# Antibody Fv mutations at an arginine-rich site on a bacterial mRNA interferase

Arginine is the signature residue of this site on a bacterial mRNA interferase, recurring across its loops and beside a strand bearing hydrophobic side chains. The binder is a 223-residue antibody Fv. All structures and binding changes described here are computed by a predictive model, and none is measured.

Target sequence: MLNSGDVVTLDLGPPSGREAGRRRPAVVVTAERLLETSPSVVHVVPLTTTLRGFGSEVAIEPDGSNGLRRPSAAQCQHVRAVSIDRVDRIVGNVGSIVLAEIRETLGLILDIPS

Starting design: VH: QVQLVQSGAEVKKPGESVKVSCKASGYTFTDLSIHWVRQAPGQGLEWMGWILALYGRTQYNEKFKGRVTITADKSTSTAYMELSSLRSEDTAVYYCARDYHGLDYWGQGTTVTVSS VL: DIQMTQSPSSLSASVGDRVTITCKASQNIDYDLAWYQQKPGKAPKLLISSADYLESGVPSRFSGSGSGTDFTLTISSLQPEDFATYFCQQDDTDPFTFGQGTKVEIK

Computed backbone of the complex, before any changes:
């Protein structure tokens, strides 16, 4: 089962599920309670190693638990839905503090009242 | 301790199929993909495909063109690779390997000999 | 498919030599490059992942460098146990292709 905050790699390429696409890291941001229903679609925030310092991005340092090998940024402005069938590995979890920061940033982007 | 244990050597005739097992232990089997890699005698490494057991998602090297089937049994933490319509050039050592930022743990290899 | 080309195909060197093996990808693979050591009759062993990350238990004389298309494995002071064949592999885009290998022989 996927969990909120999981760091995954997945194919974000063309819609054909059998054709090779580039492996891309991402953070699962779907609510844990929805993940418990074993959904076919989940919500992810892509990660990049291109560190631009944008306010829509959350910086994440490697920490032994999150499975990252390089400093990365969660690009909250690029949040998207993907089929769980695109996941090819789960390498770690960002933890509750970083997940909360990502969700706060998503809330700002989506104009959600706090 | 992470360990991948493969089934024993096989001798097959052309046209037959072979199914190699790979039992994983020491980690959460469903979190990481299992890759299959073969090596013909005196040759380099050839990637065959992978499976993520959590969702049964697979990817195959098109070279094998529907001859390879990779499956997994979550209840026994075991991956399988079946190669059909065997030819003499399929004689090789077949490895399974776990993928965590690269193939960090490998099975011991399974020698498959296809003789006419 | 991404072609991975290693150079040289083989080399002979003395104990204590600095050895450099290169791997060139046919397209940009960022840092998604691993190096493996394989001794006769054995499964490959992962040495370096993500281009430059030294795996646990691997001697510090091994190092990796590069990004994009050009990558290098360096053995700073060759030891007798380093007699082996070395492979690079890209893990950016399916199929996850290997280089053809570099055989290192001790003089």

Numbering is sequential along each chain and follows no antibody scheme. Binder residues are marked VH or VL, and unmarked residues belong to the target. Each trial is compared with the reference, the best design so far.

## Trial 1: VH Y100E, VL E55T

VH Y100E with VL E55T is predicted to weaken binding greatly, and the starting design remains the reference. There, VH Tyr100 in CDR-H3 packs against Val91 and hydrogen-bonds to its backbone, while VL Glu55 in CDR-L2 forms a salt bridge with Arg69. The variant has no reliable pose, so losing either interaction could be responsible.

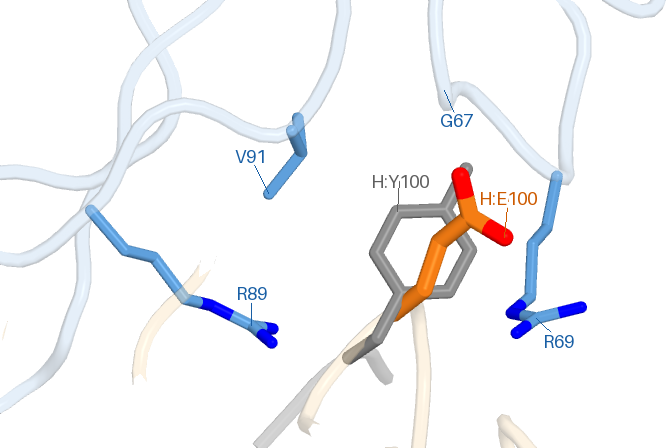
VH Y100E near Gly67, Arg69, Arg89 and Val91, with the old side chain gray, the new one orange and target residues blue. In every panel, a dashed line is a polar contact in that particular model; the discussion ignores those that don't recur across predictions.

## Trial 2: VH L52F, VL D92N

With VH L52F and VL D92N, the modelled complex seems more tightly bound and becomes the reference. In CDR-H2, VH Leu52 touches Val87 and Asp88, and the larger phenylalanine also reaches Arg89 and Ile90. In CDR-L3, VL Asn92 gives up the Arg22 salt bridge but keeps the backbone hydrogen bond with Arg23. Broader strand coverage plausibly explains the gain, although neither mutation is tested alone.

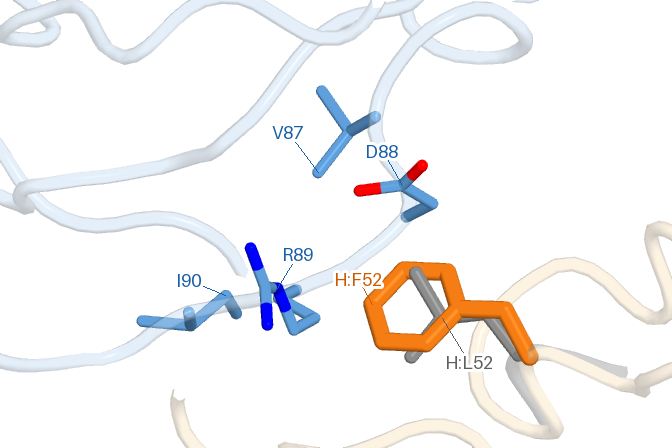
VH L52F beside Val87, Asp88, Arg89 and Ile90.

## Trial 3: VH Y55F

The computed verdict on VH Y55F is essentially unchanged binding, so the reference stands. This CDR-H2 tyrosine rests on Ile84, and phenylalanine adds Leu2 and Val87. The hydroxyl appears dispensable, and the extra hydrophobic contact brings no clear benefit.

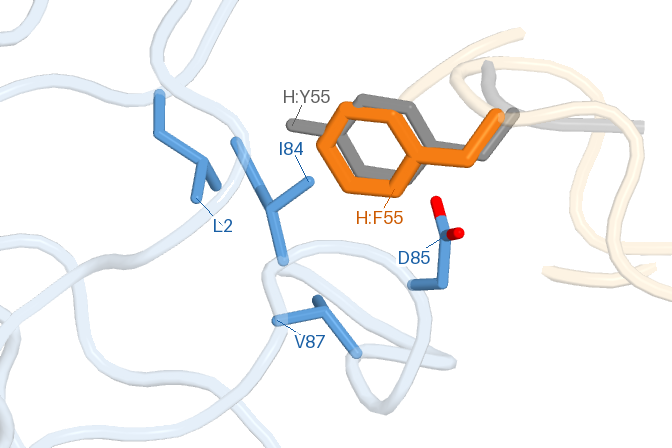
VH Y55F beside Leu2, Ile84, Asp85 and Val87.

## Trial 4: VH F52S/H101E, VL Y31W

VH F52S/H101E with VL Y31W sharply weakens predicted binding and is dropped. In the reference, VH Phe52 covers the stretch from Val87 to Ile90, VH His101 in CDR-H3 contacts Arg69 and hydrogen-bonds to the Gly67 backbone, and VL Tyr31 in CDR-L1 lies against Arg70. The variant cannot be placed confidently. Losing the phenylalanine ring is one possible cause among the three changes.

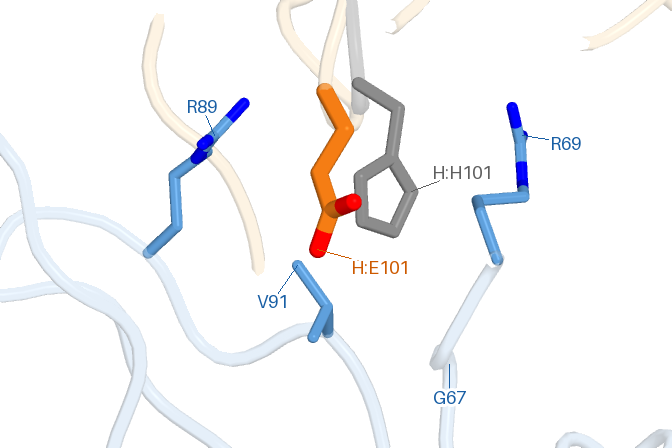
VH H101E, with the variant laid onto the earlier design's pose, near Gly67, Arg69, Arg89 and Val91.

## Trial 5: VH D31R

With VH D31R, the predicted complex seems more tightly bound, and it becomes the reference. Both residues at this CDR-H1 position form a backbone-to-backbone hydrogen bond with Ile90, but arginine also packs against it, a contact the aspartate lacks in the outgoing reference. The long aliphatic stem probably helps, and removing a negative charge near Asp6 may too.

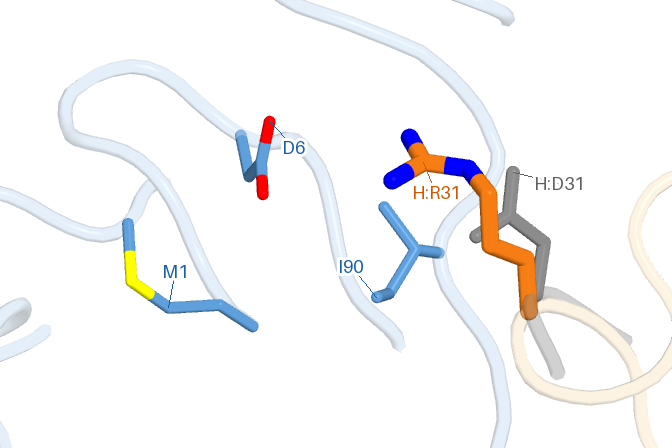
VH D31R near Met1, Asp6 and Ile90.

## Trial 6: VH H101N, VL D94L/P95V

The modelled verdict on VH H101N with VL D94L/P95V is improved binding, and all three mutations enter the reference. VH Asn101 preserves the histidine's contacts with Gly67 and Arg69. In CDR-L3, VL Asp94 only grazes Gly21, whereas leucine packs against Asp11, Gly21 and Arg23 and makes a backbone hydrogen bond with Gly21. VL Val95 reaches Ala20, where proline has no steady contact.

Elsewhere, VL Asp91 gains a backbone hydrogen bond to Arg23, VH Arg57 bonds to the Arg86 backbone, and VL Ser50 meets Arg69. A closer CDR-L3 fit is the likeliest explanation, though no mutation is isolated.

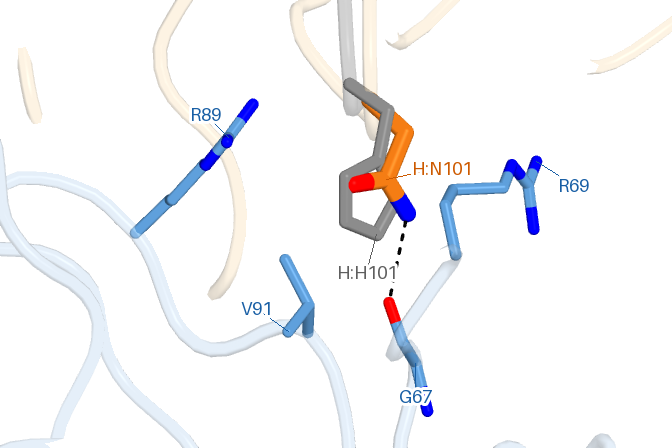
VH H101N near Gly67, Arg69, Arg89 and Val91.

## Trial 7: VH R31G, VL F96G

VH R31G with VL F96G is expected to weaken binding and is not kept. VH Gly31 retains the backbone bond with Ile90 but loses the packing. VL Gly96 in CDR-L3 gives up the phenylalanine's contact with Arg23. The VL Asp91 bonds to Arg23 and the VL Asp30 salt bridge with Arg22 also disappear, suggesting a looser hold on this loop.

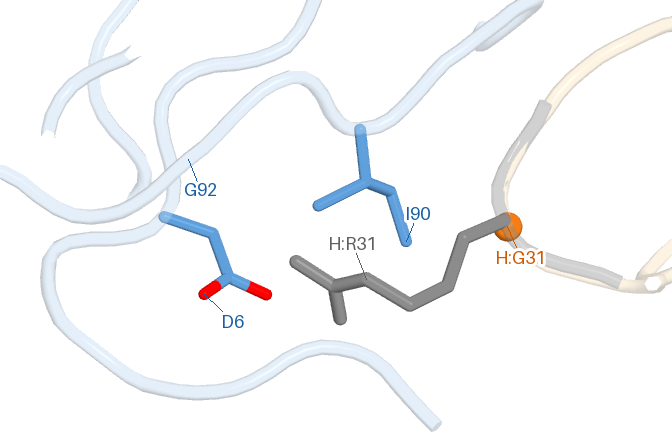
VH R31G near Asp6, Ile90 and Gly92.

## Trial 8: VH R31P/Y100S

With VH R31P/Y100S, the computed complex seems far more loosely bound, and the reference stays. VH Pro31 keeps both the backbone bond and the packing with Ile90. VH Ser100 makes a backbone hydrogen bond to Arg89 but leaves Val91 uncovered. That lost cover may matter, as may proline's rigidity, but the contacts hardly account for so large a drop.

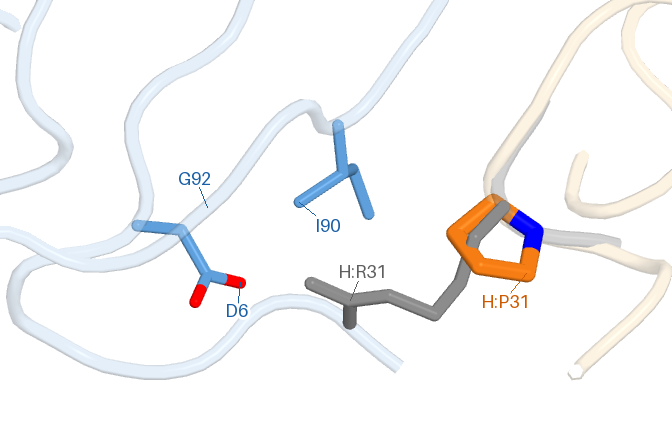
VH R31P near Asp6, Ile90 and Gly92.

## Trial 9: VL N28R

The predicted verdict on VL N28R is little change in binding, and it is not adopted. VL Asn28 in CDR-L1 makes a backbone hydrogen bond to Arg22, which the new arginine only brushes. That bond appears to contribute little.

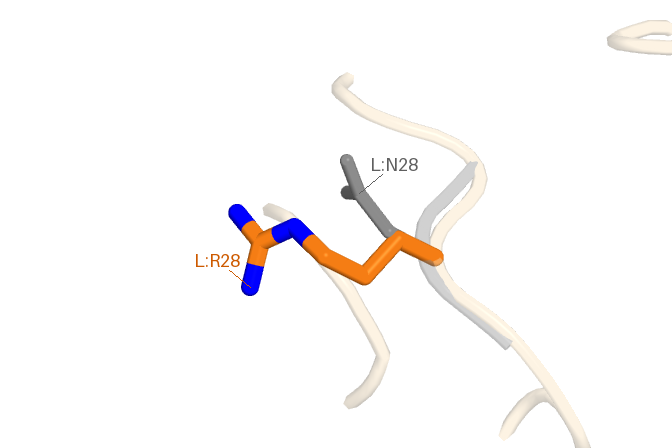
VL N28R, with no target residue close enough to be drawn.

## Trial 10: VH S33D/Y100R, VL N92W

VH S33D/Y100R with VL N92W weakens modelled binding and is set aside. VH position 33 in CDR-H1 remains marginal to the interface. VH Arg100 keeps the Val91 packing and adds hydrogen bonds with Gly64, Arg89 and Val91. VL Trp92 replaces the asparagine's hydrogen bond to Arg22 with packing, while retaining the Arg23 backbone bond.

VL Asp30 loses its Arg22 salt bridge, and VH Arg57 leaves Arg86 to pair with Asp11. These shifts may outweigh the added bonds.

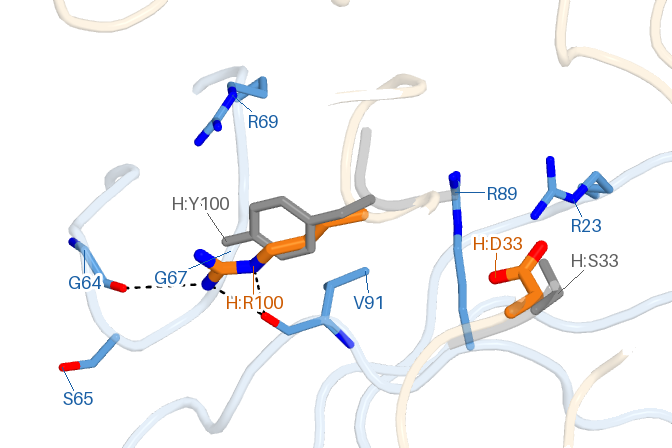
VH S33D/Y100R amid Arg23, Gly64, Ser65, Gly67, Arg69, Arg89 and Val91.

## Trial 11: VH N101Y

With VH N101Y, the predicted complex seems about as tightly bound, so asparagine stays. Tyrosine keeps the Gly67 hydrogen bond and Arg69 contact, adding packing on Gly67 and Val91. Gains here and elsewhere may be offset by losses, including the VL Asp30 salt bridge with Arg22 and VH Asp99 packing on Arg89.

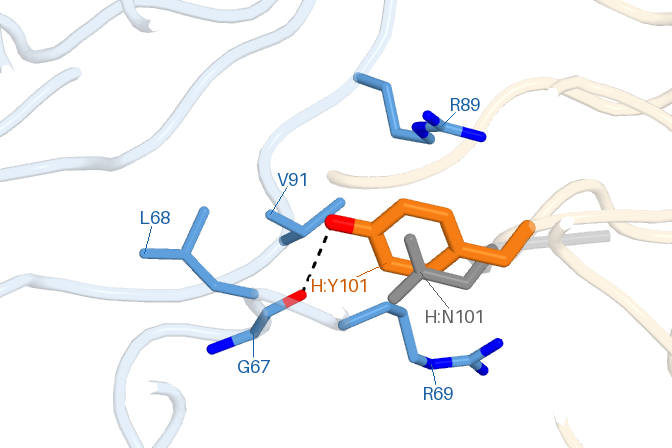
VH N101Y near Gly67, Leu68, Arg69, Arg89 and Val91.

## Trial 12: VH L32Y, VL N28F

The computed verdict on VH L32Y with VL N28F is greatly reduced binding, and neither is retained. VH Leu32 in CDR-H1 lightly touches Arg89, Ile90 and Val91, while tyrosine grazes only Ile90. VL Phe28 keeps the backbone bond to Arg22. New VH contacts form with Met1, Asn3 and Asp88, and the VL Asp30 salt bridge with Arg22 breaks. These modest changes leave the size of the loss unexplained.

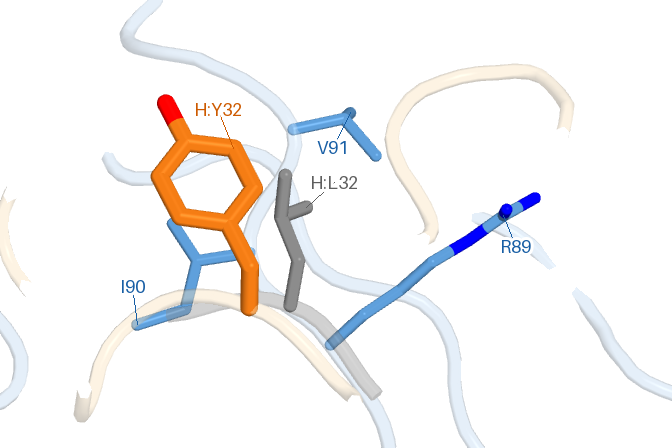
VH L32Y beside Arg89, Ile90 and Val91.

## Trial 13: VL Y31E/V95P

VL Y31E/V95P is predicted to weaken binding substantially, leaving the reference in place. VL Glu31 still lies against Arg70 but forms no salt bridge, and VL Pro95 loses Ala20. VL Asp91 loses its backbone bond to Arg23, VL Leu94 its packing there, and VL Ser49 its hydrogen bond to Arg69. An aromatic face may suit Arg70 better than a carboxylate, or proline may constrain CDR-L3 unfavorably.

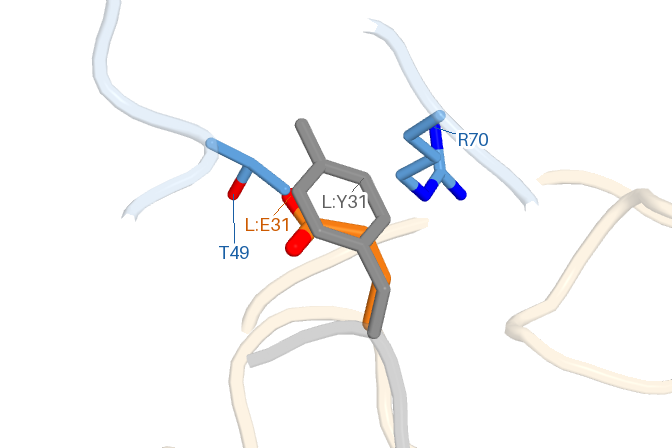
VL Y31E near Thr49 and Arg70.

## Trial 14: VH R57W/Y100F, VL D52Y

With VH R57W/Y100F and VL D52Y, the modelled complex seems much more loosely bound and is discarded. VH Arg57 in CDR-H2 packs against Asp85 and Arg86 and hydrogen-bonds to their backbones, whereas tryptophan only skims this region. VH Phe100 keeps the Val91 contact. In CDR-L2, VL Tyr52 trades the Arg70 salt bridge for packing, and VL Ser49 and Ser50 lose their bonds to Arg69 and Arg70. The lost polar interactions probably dominate.

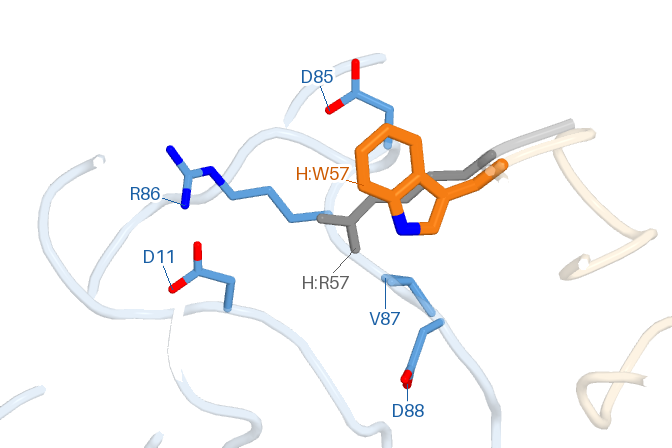
VH R57W near Asp11, Asp85, Arg86, Val87 and Asp88.

## Trial 15: VH Y55N/Y100R

The predicted verdict on VH Y55N/Y100R is roughly unchanged binding, and the reference holds. VH Asn55 exchanges packing on Ile84 for hydrogen bonds to the Ile84 and Val87 backbones. VH Arg100 still covers Val91 and bonds with Arg89 and Val91, but sits near the like-charged Arg69. Arginine can evidently be accommodated here, which points toward the other mutations in trial 10.

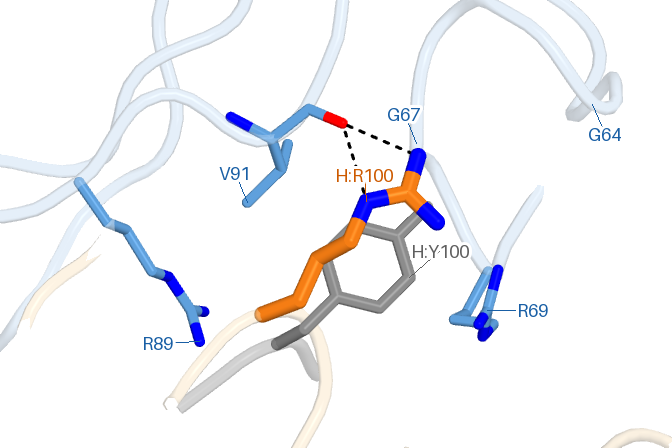
VH Y100R near Gly64, Gly67, Arg69, Arg89 and Val91.

## Trial 16: VL V95S

VL V95S leaves computed binding about as it is and is not carried forward. Serine loses the valine's contact with Ala20, so that packing seems unimportant. Its loss alone is therefore unlikely to explain trial 13.

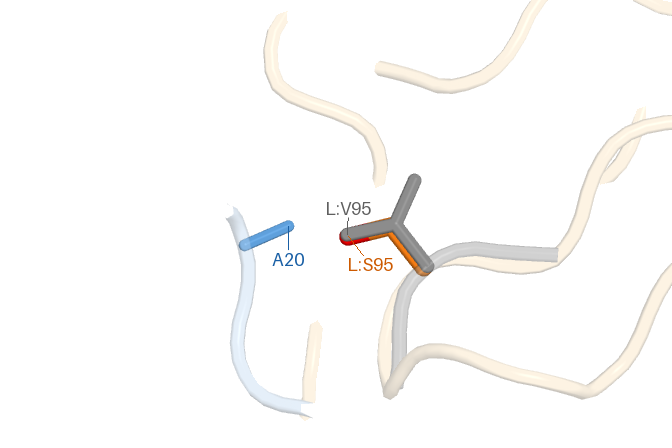
VL V95S near Ala20.

## The resulting design

The best design comes from trial 6 and carries VH D31R/L52F/H101N and VL D92N/D94L/P95V. Its interface is modelled confidently, and its predicted binding is far stronger than that of the starting design.

Final design: VH: QVQLVQSGAEVKKPGESVKVSCKASGYTFTRLSIHWVRQAPGQGLEWMGWIFALYGRTQYNEKFKGRVTITADKSTSTAYMELSSLRSEDTAVYYCARDYNGLDYWGQGTTVTVSS VL: DIQMTQSPSSLSASVGDRVTITCKASQNIDYDLAWYQQKPGKAPKLLISSADYLESGVPSRFSGSGSGTDFTLTISSLQPEDFATYFCQQDNTLVFTFGQGTKVEIK

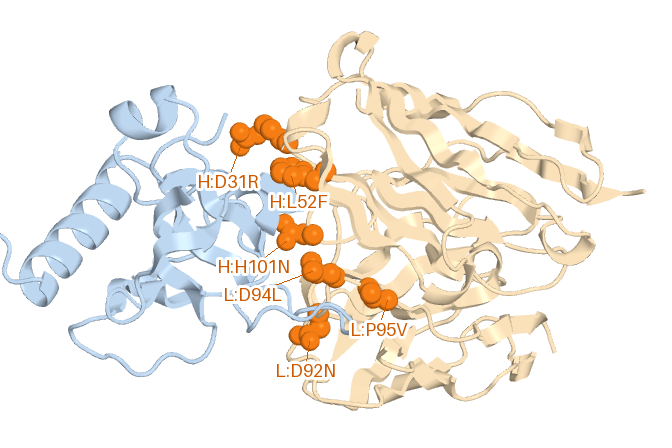
The whole final complex, with the target pale blue, the binder pale orange and side chains that differ from the start as orange spheres.

## What the predictions favor

Along the target stretch from Val87 to Val91, the predictions favor substantial side chains: phenylalanine at VH 52, arginine at VH 31, and a residue large enough to cover Val91 at VH 100. VH Arg57 supplies hydrogen bonds to the neighboring helix backbone.

Around the target's arginines, they favor acids combined with packing groups. VL Asp30 pairs with Arg22, VL Asp91 with Arg23, and VH Asp99 with Arg23 and Arg89, supported by VL Leu94 and Phe96. VL Asp52 and Glu55 pair with Arg70 and Arg69, alongside VL Tyr31 and Tyr53. VH 55, VH 101, VL 28 and VL 95 each tolerate some substitution.

The predictions disfavor shrinking the packing residues, replacing polar anchors with aromatics, and adding acids simply because the site is basic. These cautions rest on combined mutations, so they are less certain for any single position.